Substitutions in a minibinder against a Bacillota DUF35 protein

The target is a DUF35 domain-containing protein from Bacillota.

Target sequence: MQKSIIRGYYEDLEQKKLIGKKCRKCGKITFPPTAICEHCGSREIDAFELSGEGELLFVSHSMAPPPNPRFNKIAPYAYGHVRLQEGVFVQGIITGVGIDPESLLEFYQKCPVKVVPDIIEAEGLSILAFKIK

Starting binder: GRREIERILLAFAEGSIDPEEVRRRVSPREIKRFLDDGEFLRKYDRRVIEAAVRLFVELQGDPELFEQ

Computed backbone of the complex, before any changes:
Amino acid sequence: MQKSIIRGYYEDLEQKKLIGKKCRKCGKITFPPTAICEHCGSREIDAFELSGEGELLFVSHSMAPPPNPRFNKIAPYAYGHVRLQEGVFVQGIITGVGIDPESLLEFYQKCPVKVVPDIIEAEGLSILAFKIK
Amino acid sequence: GRREIERILLAFAEGSIDPEEVRRRVSPREIKRFLDDGEFLRKYDRRVIEAAVRLFVELQGDPELFEQ
Repeated sequence: MQKSIIRGYYEDLEQKKLIGKKCRKCGKITFPPTAICEHCGSREIDAFELSGEGELLFVSHSMAPPPNPRFNKIAPYAYGHVRLQEGVFVQGIITGVGIDPESLLEFYQKCPVKVVPDIIEAEGLSILAFKIK
Repeated sequence: GRREIERILLAFAEGSIDPEEVRRRVSPREIKRFLDDGEFLRKYDRRVIEAAVRLFVELQGDPELFEQ
């Protein structure tokens, strides 16, 4: 029985590899990795290592308790919307920014800013993150 | 559709529904299609943007849900 695509994603992330899928038919990249191309529906898609480098387009944080209790020990945290240099959108935790309203407002006004990949651990699971370059 | 997802996200942002109700009504794949719109940040209220990004980031802490 083959391991699930998403289990593979987390195994790769644990090894510092950010894996999406690239479609042989349309050439576009899908994140998170799927069994079919999200752009054209083709099953002819291959694992593709993403750089994790790109631009942070949006950042914020939530004062509310995290909906996912796995994140309780790492809260508070910032989260963001990133466009990678490969042209794909990804979302992750943003490290290295202040989570207070003044810091976030100042930093948000600077977006887009360059980011590089980071990884944080939450309850034994590797979670995609980004830090400011 | 997109309008329905936007309404659900806004209701979540306003505290009218909880994350479990969002999960029952909107799949992770549907949230991601919303996020993959190149005009996402221009089209939507900041509260909708924040909700979509936050929910998708926090889904990544649950591999079984994220797989959906």

All structures and binding effects here are computed predictions, and none has been measured.

The first design changes binder I to V at position 49 and V to L at position 53, and predicted binding stays about level. V49 still rests against target F58. L53 keeps target Y79 and G80 and also reaches F58, H81 and Q91, but the wider contact brings no net gain in this pairing. The starting binder remains the template.

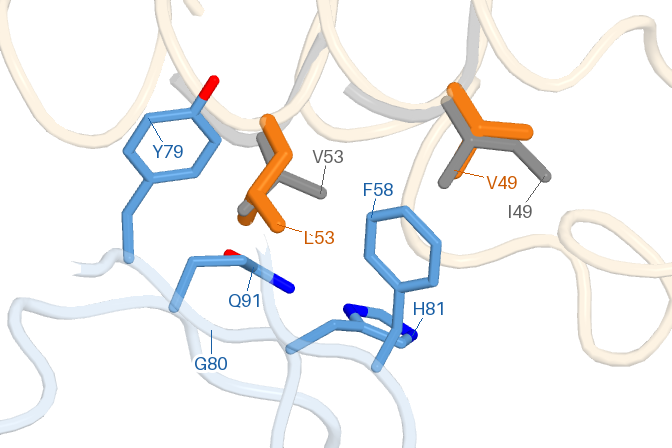
Binder substitutions I to V at 49 and V to L at 53 near target F58, Y79, G80, H81 and Q91, with old side chains gray, new ones orange and target residues blue. These views use one predicted model apiece and draw its polar contacts as dashes; the description keeps to bonds found in a majority of the models.

L to Y at position 35 with P to S at position 63 comes out far behind in the prediction. Y35 meets target H81 and Q91 as the leucine does, while S63 gives up the proline's packing against target Y10 and L125. Losing that nonpolar contact could be costly, as could fitting a bulky ring at 35.

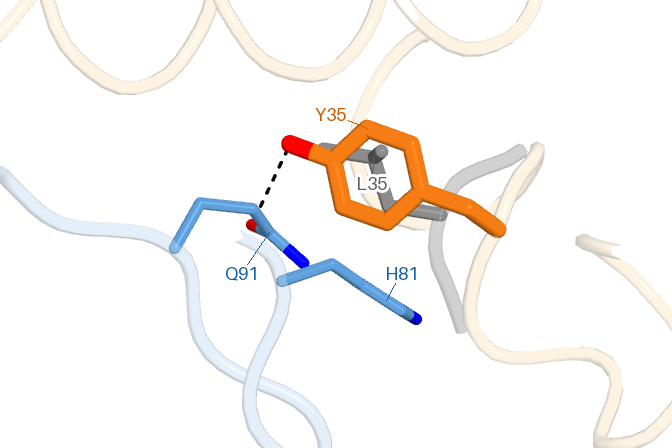
L to Y at binder position 35, with target H81 and Q91.

V to I at position 53 plus R to H at position 54 is predicted to boost binding. Both sit in binder helix 4. I53 adds target F58, H81 and Q91 to the valine's contacts, covering more of the target's strands. H54 keeps the packing on target S62, P67 and Y79, and trades hydrogen bonds to S62 and the P65 backbone for one to Y77. Leucine at 53 reaches the same residues without a net gain, so reach alone may not be the reason. This design becomes the template.

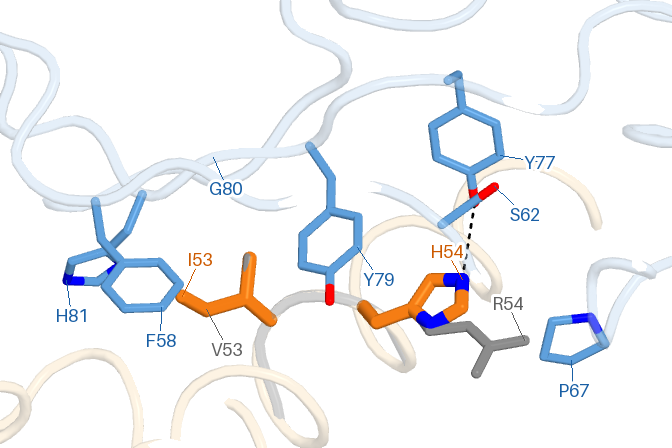
V to I at 53 and R to H at 54, with target F58, S62, P67, Y77 and Y79 through H81.

With R to P at position 46 and H to D at position 54, computed binding hardly moves. P46 only grazes target F58, which the arginine lies against. D54 keeps target Y79 but loses S62, P67 and the bond to Y77. These contacts appear dispensable, and the template stays.

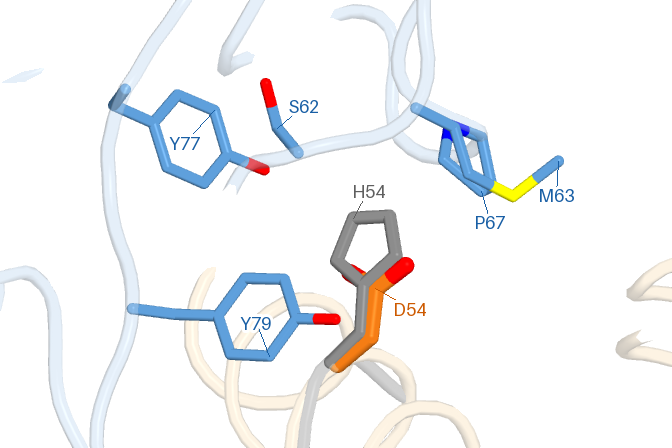
H to D at 54, with target S62, M63, P67, Y77 and Y79.

L to Y at position 35 with D to S at position 36 is far inferior by the score. Y35 gains a hydrogen bond to target Q91, and residue 36 only brushes target F89 in either form. Nearby, binder K32 loses its contact with target F31 and its bond to the F89 backbone. Both designs with Y35 fall sharply, suggesting that the ring unsettles helix 3, although it is never tested alone.

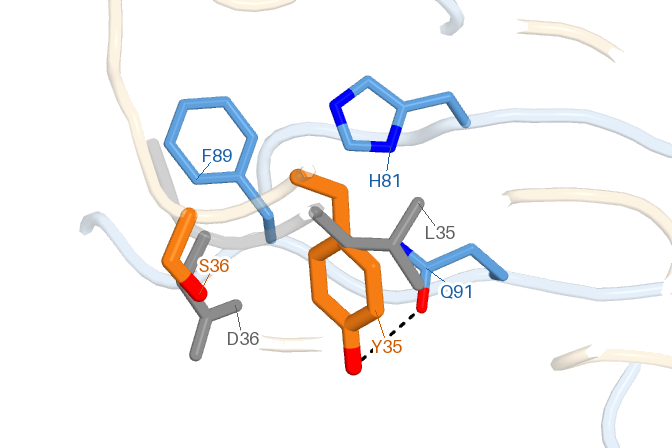
L to Y at 35 and D to S at 36, with target H81, F89 and Q91.

Combining E to T at position 50 and V to N at position 57 sends computed binding down. T50 loses the glutamate's hydrogen bond to target S60 and most of its contact with F58. N57 bonds to the target I93 backbone and keeps G92, but lets go of Y77 and Q91. The new polar bond probably cannot repay the lost packing at the two positions.

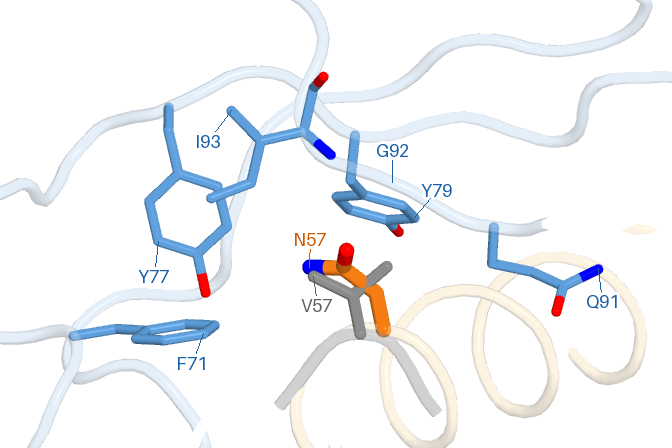
V to N at 57, with target F71, Y77, Y79, Q91, G92 and I93.

L to M at position 35 together with F to L at position 66 comes out ahead in the prediction. M35 keeps target Q91 and drops H81. L66, in helix 5, keeps target I6 and Y10 and drops Y9 and P32. Elsewhere, binder K32 gains contact with target Q91, and binder R33 forms a salt bridge with target E38. Flexible methionine or smaller leucine may let the helices settle better, but the substituted residues' own contacts do not explain the gain. Both substitutions enter the template.

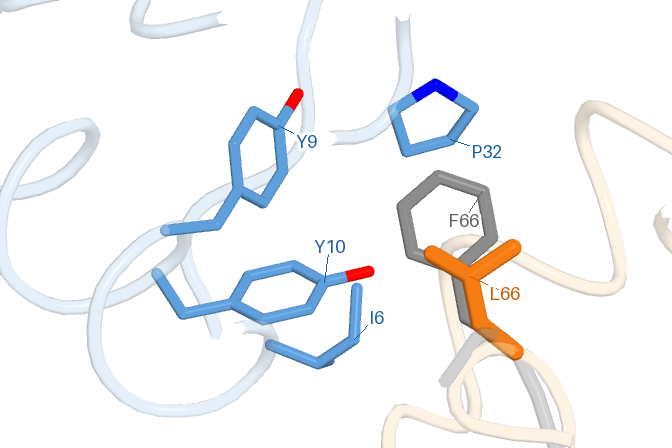
F to L at 66, with target I6, Y9, Y10 and P32.

F to Y at position 56 and D to N at position 62 leave the prediction essentially unchanged. Y56 sits more loosely against target P32 and Q91 than the phenylalanine, and loop residue 62 hardly meets target N68 with or without its charge. These conservative substitutions seem tolerated, but neither is carried forward.

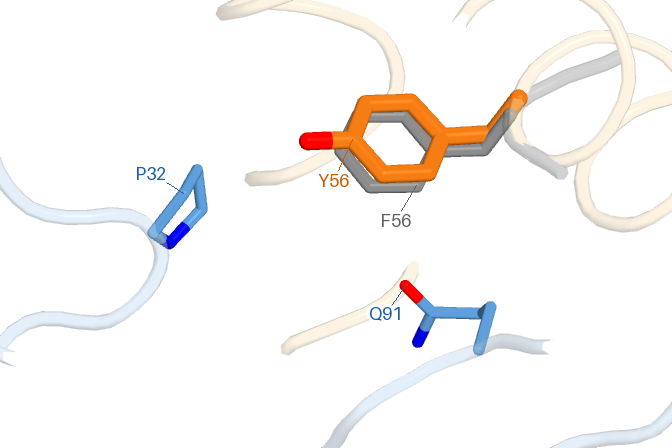
F to Y at 56, with target P32 and Q91.

Pairing L to Y at position 55 with Q to E at position 60 ties with the template by the score. Neither residue at 55 has a lasting target contact. E60 keeps its backbone hydrogen bond to target Y10 but loses the bond to the Q91 backbone, as expected when an amide donor becomes a carboxylate. That bond seems to matter little.

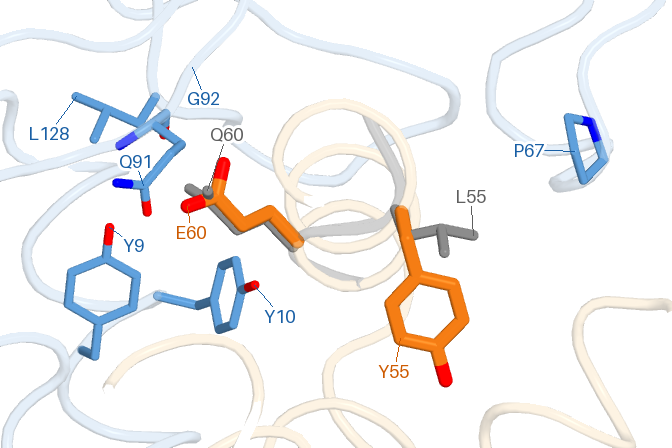
L to Y at 55 and Q to E at 60, with target Y9, Y10, P67, Q91, G92 and L128.

H to V at position 54 with F to G at position 56 is predicted to diminish binding. V54 lies against target M63, P67 and Y79 but cannot make the histidine's bonds to S62 and Y77. G56 leaves target P32 and scarcely reaches Q91. Since aspartate is tolerated at 54, the likelier cause is glycine, which removes a ring and tends to destabilize helices.

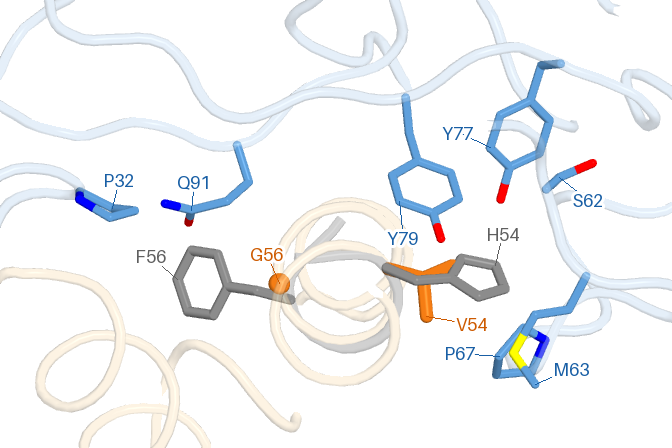
H to V at 54 and F to G at 56, with target P32, S62, M63, P67, Y77, Y79 and Q91.

Computed binding holds steady with F to M at position 40 and E to L at position 67. M40 takes over the loop's contact with target H81. L67 keeps target I6 and exchanges a hydrogen bond to S4 for nonpolar contact with Y9 and P33. Binder K32 meanwhile loses packing, so gains and losses may cancel. The template is kept.

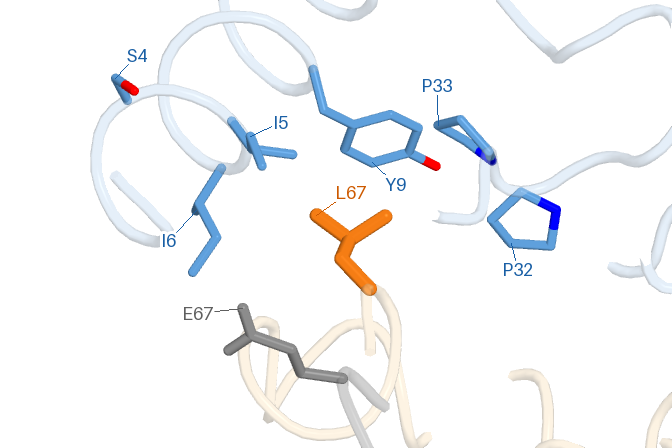
E to L at 67, with target S4, I5, I6, Y9, P32 and P33.

L to A at position 55 plus V to D at position 57 makes computed binding drop steeply. Residue 55 again has no stable contact. D57 moves from target Q91 and G92 toward F71 and Y79, and hydrogen bonds to Y77. A charge among aromatic rings likely costs more in lost water than one bond returns. With the asparagine result, this points to a nonpolar preference at 57.

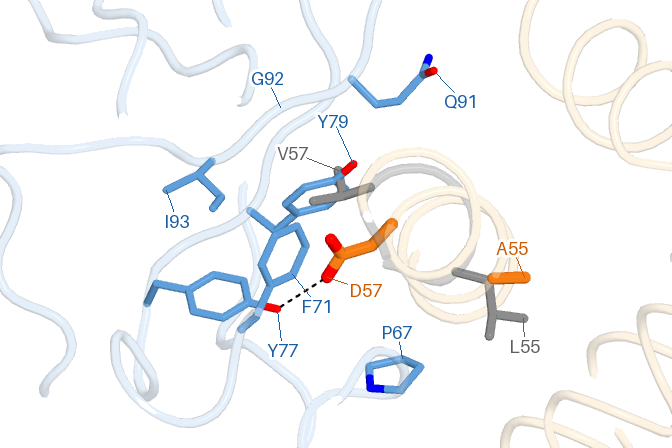
L to A at 55 and V to D at 57, with target P67, F71, Y77, Y79 and Q91 through I93.

The design with K to L at position 32 and E to R at position 58 is greatly inferior by the score. L32 keeps only target P32, losing F31, Q91 and the lysine's bond to the F89 backbone. R58 stays beside target P67 and N68 but loses F71 and the side-chain bonds to Y77 and the N68 backbone. Arginine cannot accept hydrogen bonds as glutamate does, though either substitution could account for the drop.

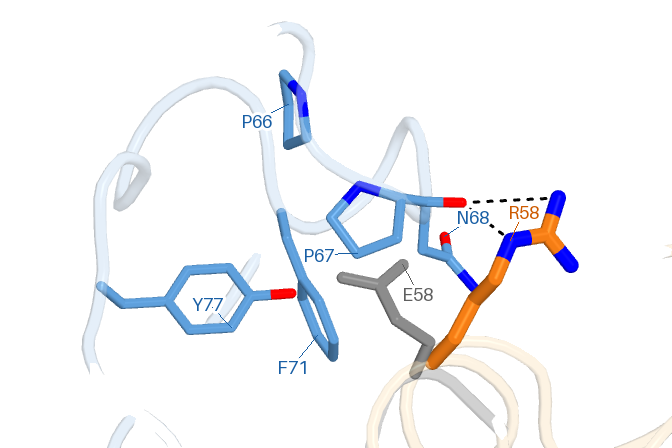
E to R at 58, with target P66, P67, N68, F71 and Y77.

I to T at position 53 and E to F at position 58 together fall well behind in the prediction. T53 touches the same target residues as isoleucine but brings a hydroxyl into a largely nonpolar patch. F58 of the binder loses target F71 and the glutamate's side-chain hydrogen bonds. The polar character may now be misplaced at both positions.

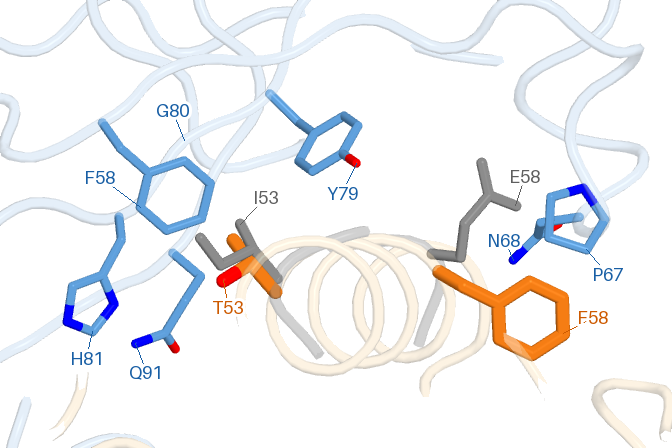
I to T at 53 and E to F at 58, with target F58, P67, N68, Y79 through H81, and Q91.

H to D at position 54 with F to Y at position 56 makes no clear difference to predicted binding. D54 retains only target Y79, and Y56 eases away from target P32 and Q91. This matches the earlier designs containing each substitution and suggests that the histidine's hydrogen bonds are optional. The template stands.

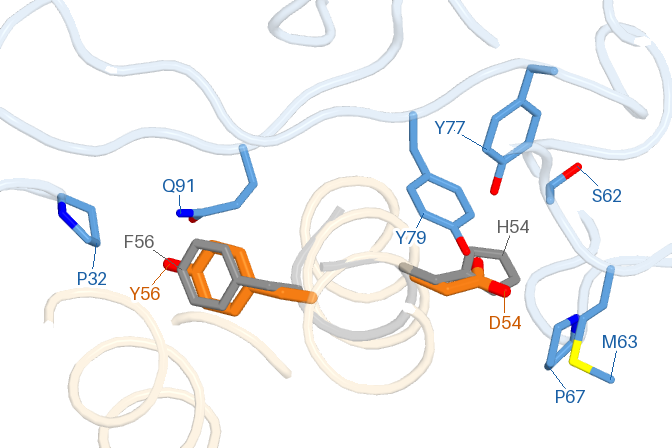
H to D at 54 and F to Y at 56, with target P32, S62, M63, P67, Y77, Y79 and Q91.

F to S at position 40 with E to V at position 58 is predicted to diminish binding severely. S40 loses target H81. V58 preserves packing on target P67, N68 and F71, but not the side-chain bonds to Y77 and the N68 backbone. Every replacement of binder E58 loses these bonds and accompanies a large drop, which implicates the carboxylate even though each comes with a second substitution.

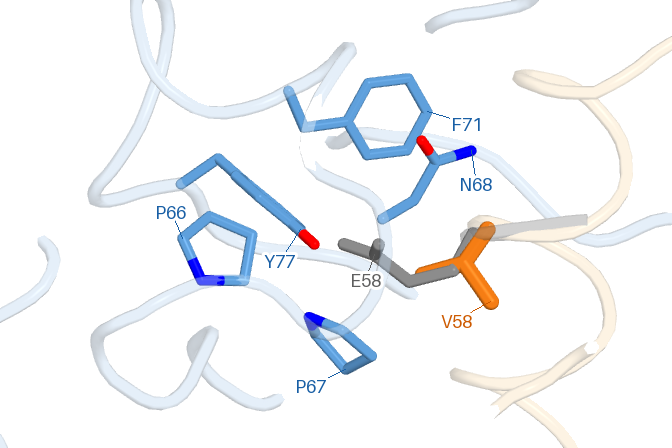
E to V at 58, with target P66, P67, N68, F71 and Y77.

L to Q at position 41 plus F to L at position 56 is inferior by the score. Q41 keeps target L57 and F58 but loses H81, and places an amide against nonpolar side chains. L56 keeps target Q91 and loses P32. Weaker hydrophobic packing at either site could explain the result.

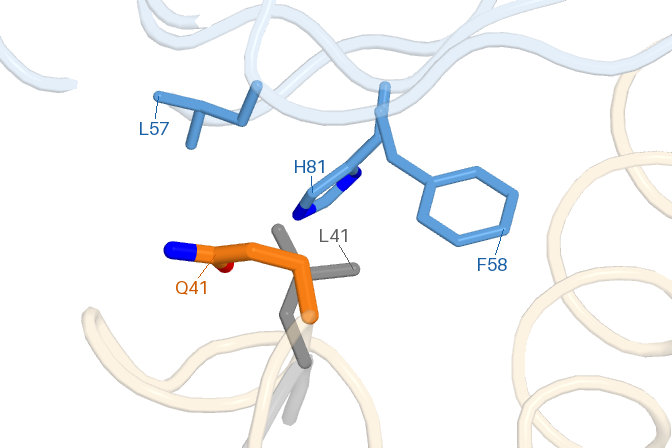
L to Q at 41, with target L57, F58 and H81.

The best design overall carries L to M at position 35, V to I at position 53, R to H at position 54 and F to L at position 66. It comes out ahead of the starting binder in the prediction, with a confidently modelled interface.

Final binder: GRREIERILLAFAEGSIDPEEVRRRVSPREIKRFMDDGEFLRKYDRRVIEAAIHLFVELQGDPELLEQ

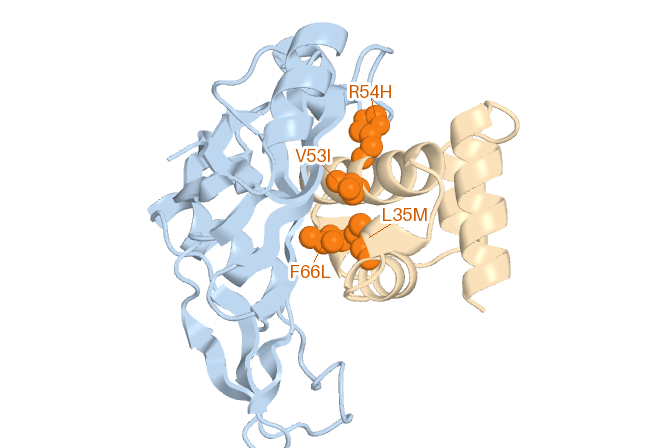
The final complex, with the target pale blue, the binder pale orange and the side chains that differ from the start as orange spheres.

The predictions favor a binder whose helix 4 lays nonpolar side chains on the target's strands, with isoleucine at 53 against target F58 and Y79 through H81, and valine at 57 against Y77, Q91 and G92. Next to these, they favor glutamate at 58, hydrogen bonded to target Y77 and the N68 backbone. An aromatic ring at 56, methionine at 35 and leucine at 66 also suit the modelled interface. Binder K32, L41, E50 and P63, and a sizeable nonpolar residue at 40, are worth keeping, though the evidence comes only from paired substitutions. Binder positions 46, 49, 54, 55, 60, 62 and 67 appear more forgiving. The predictions argue against replacing E58, putting polar residues at 53 or 57, placing tyrosine at 35 and removing the ring at 56.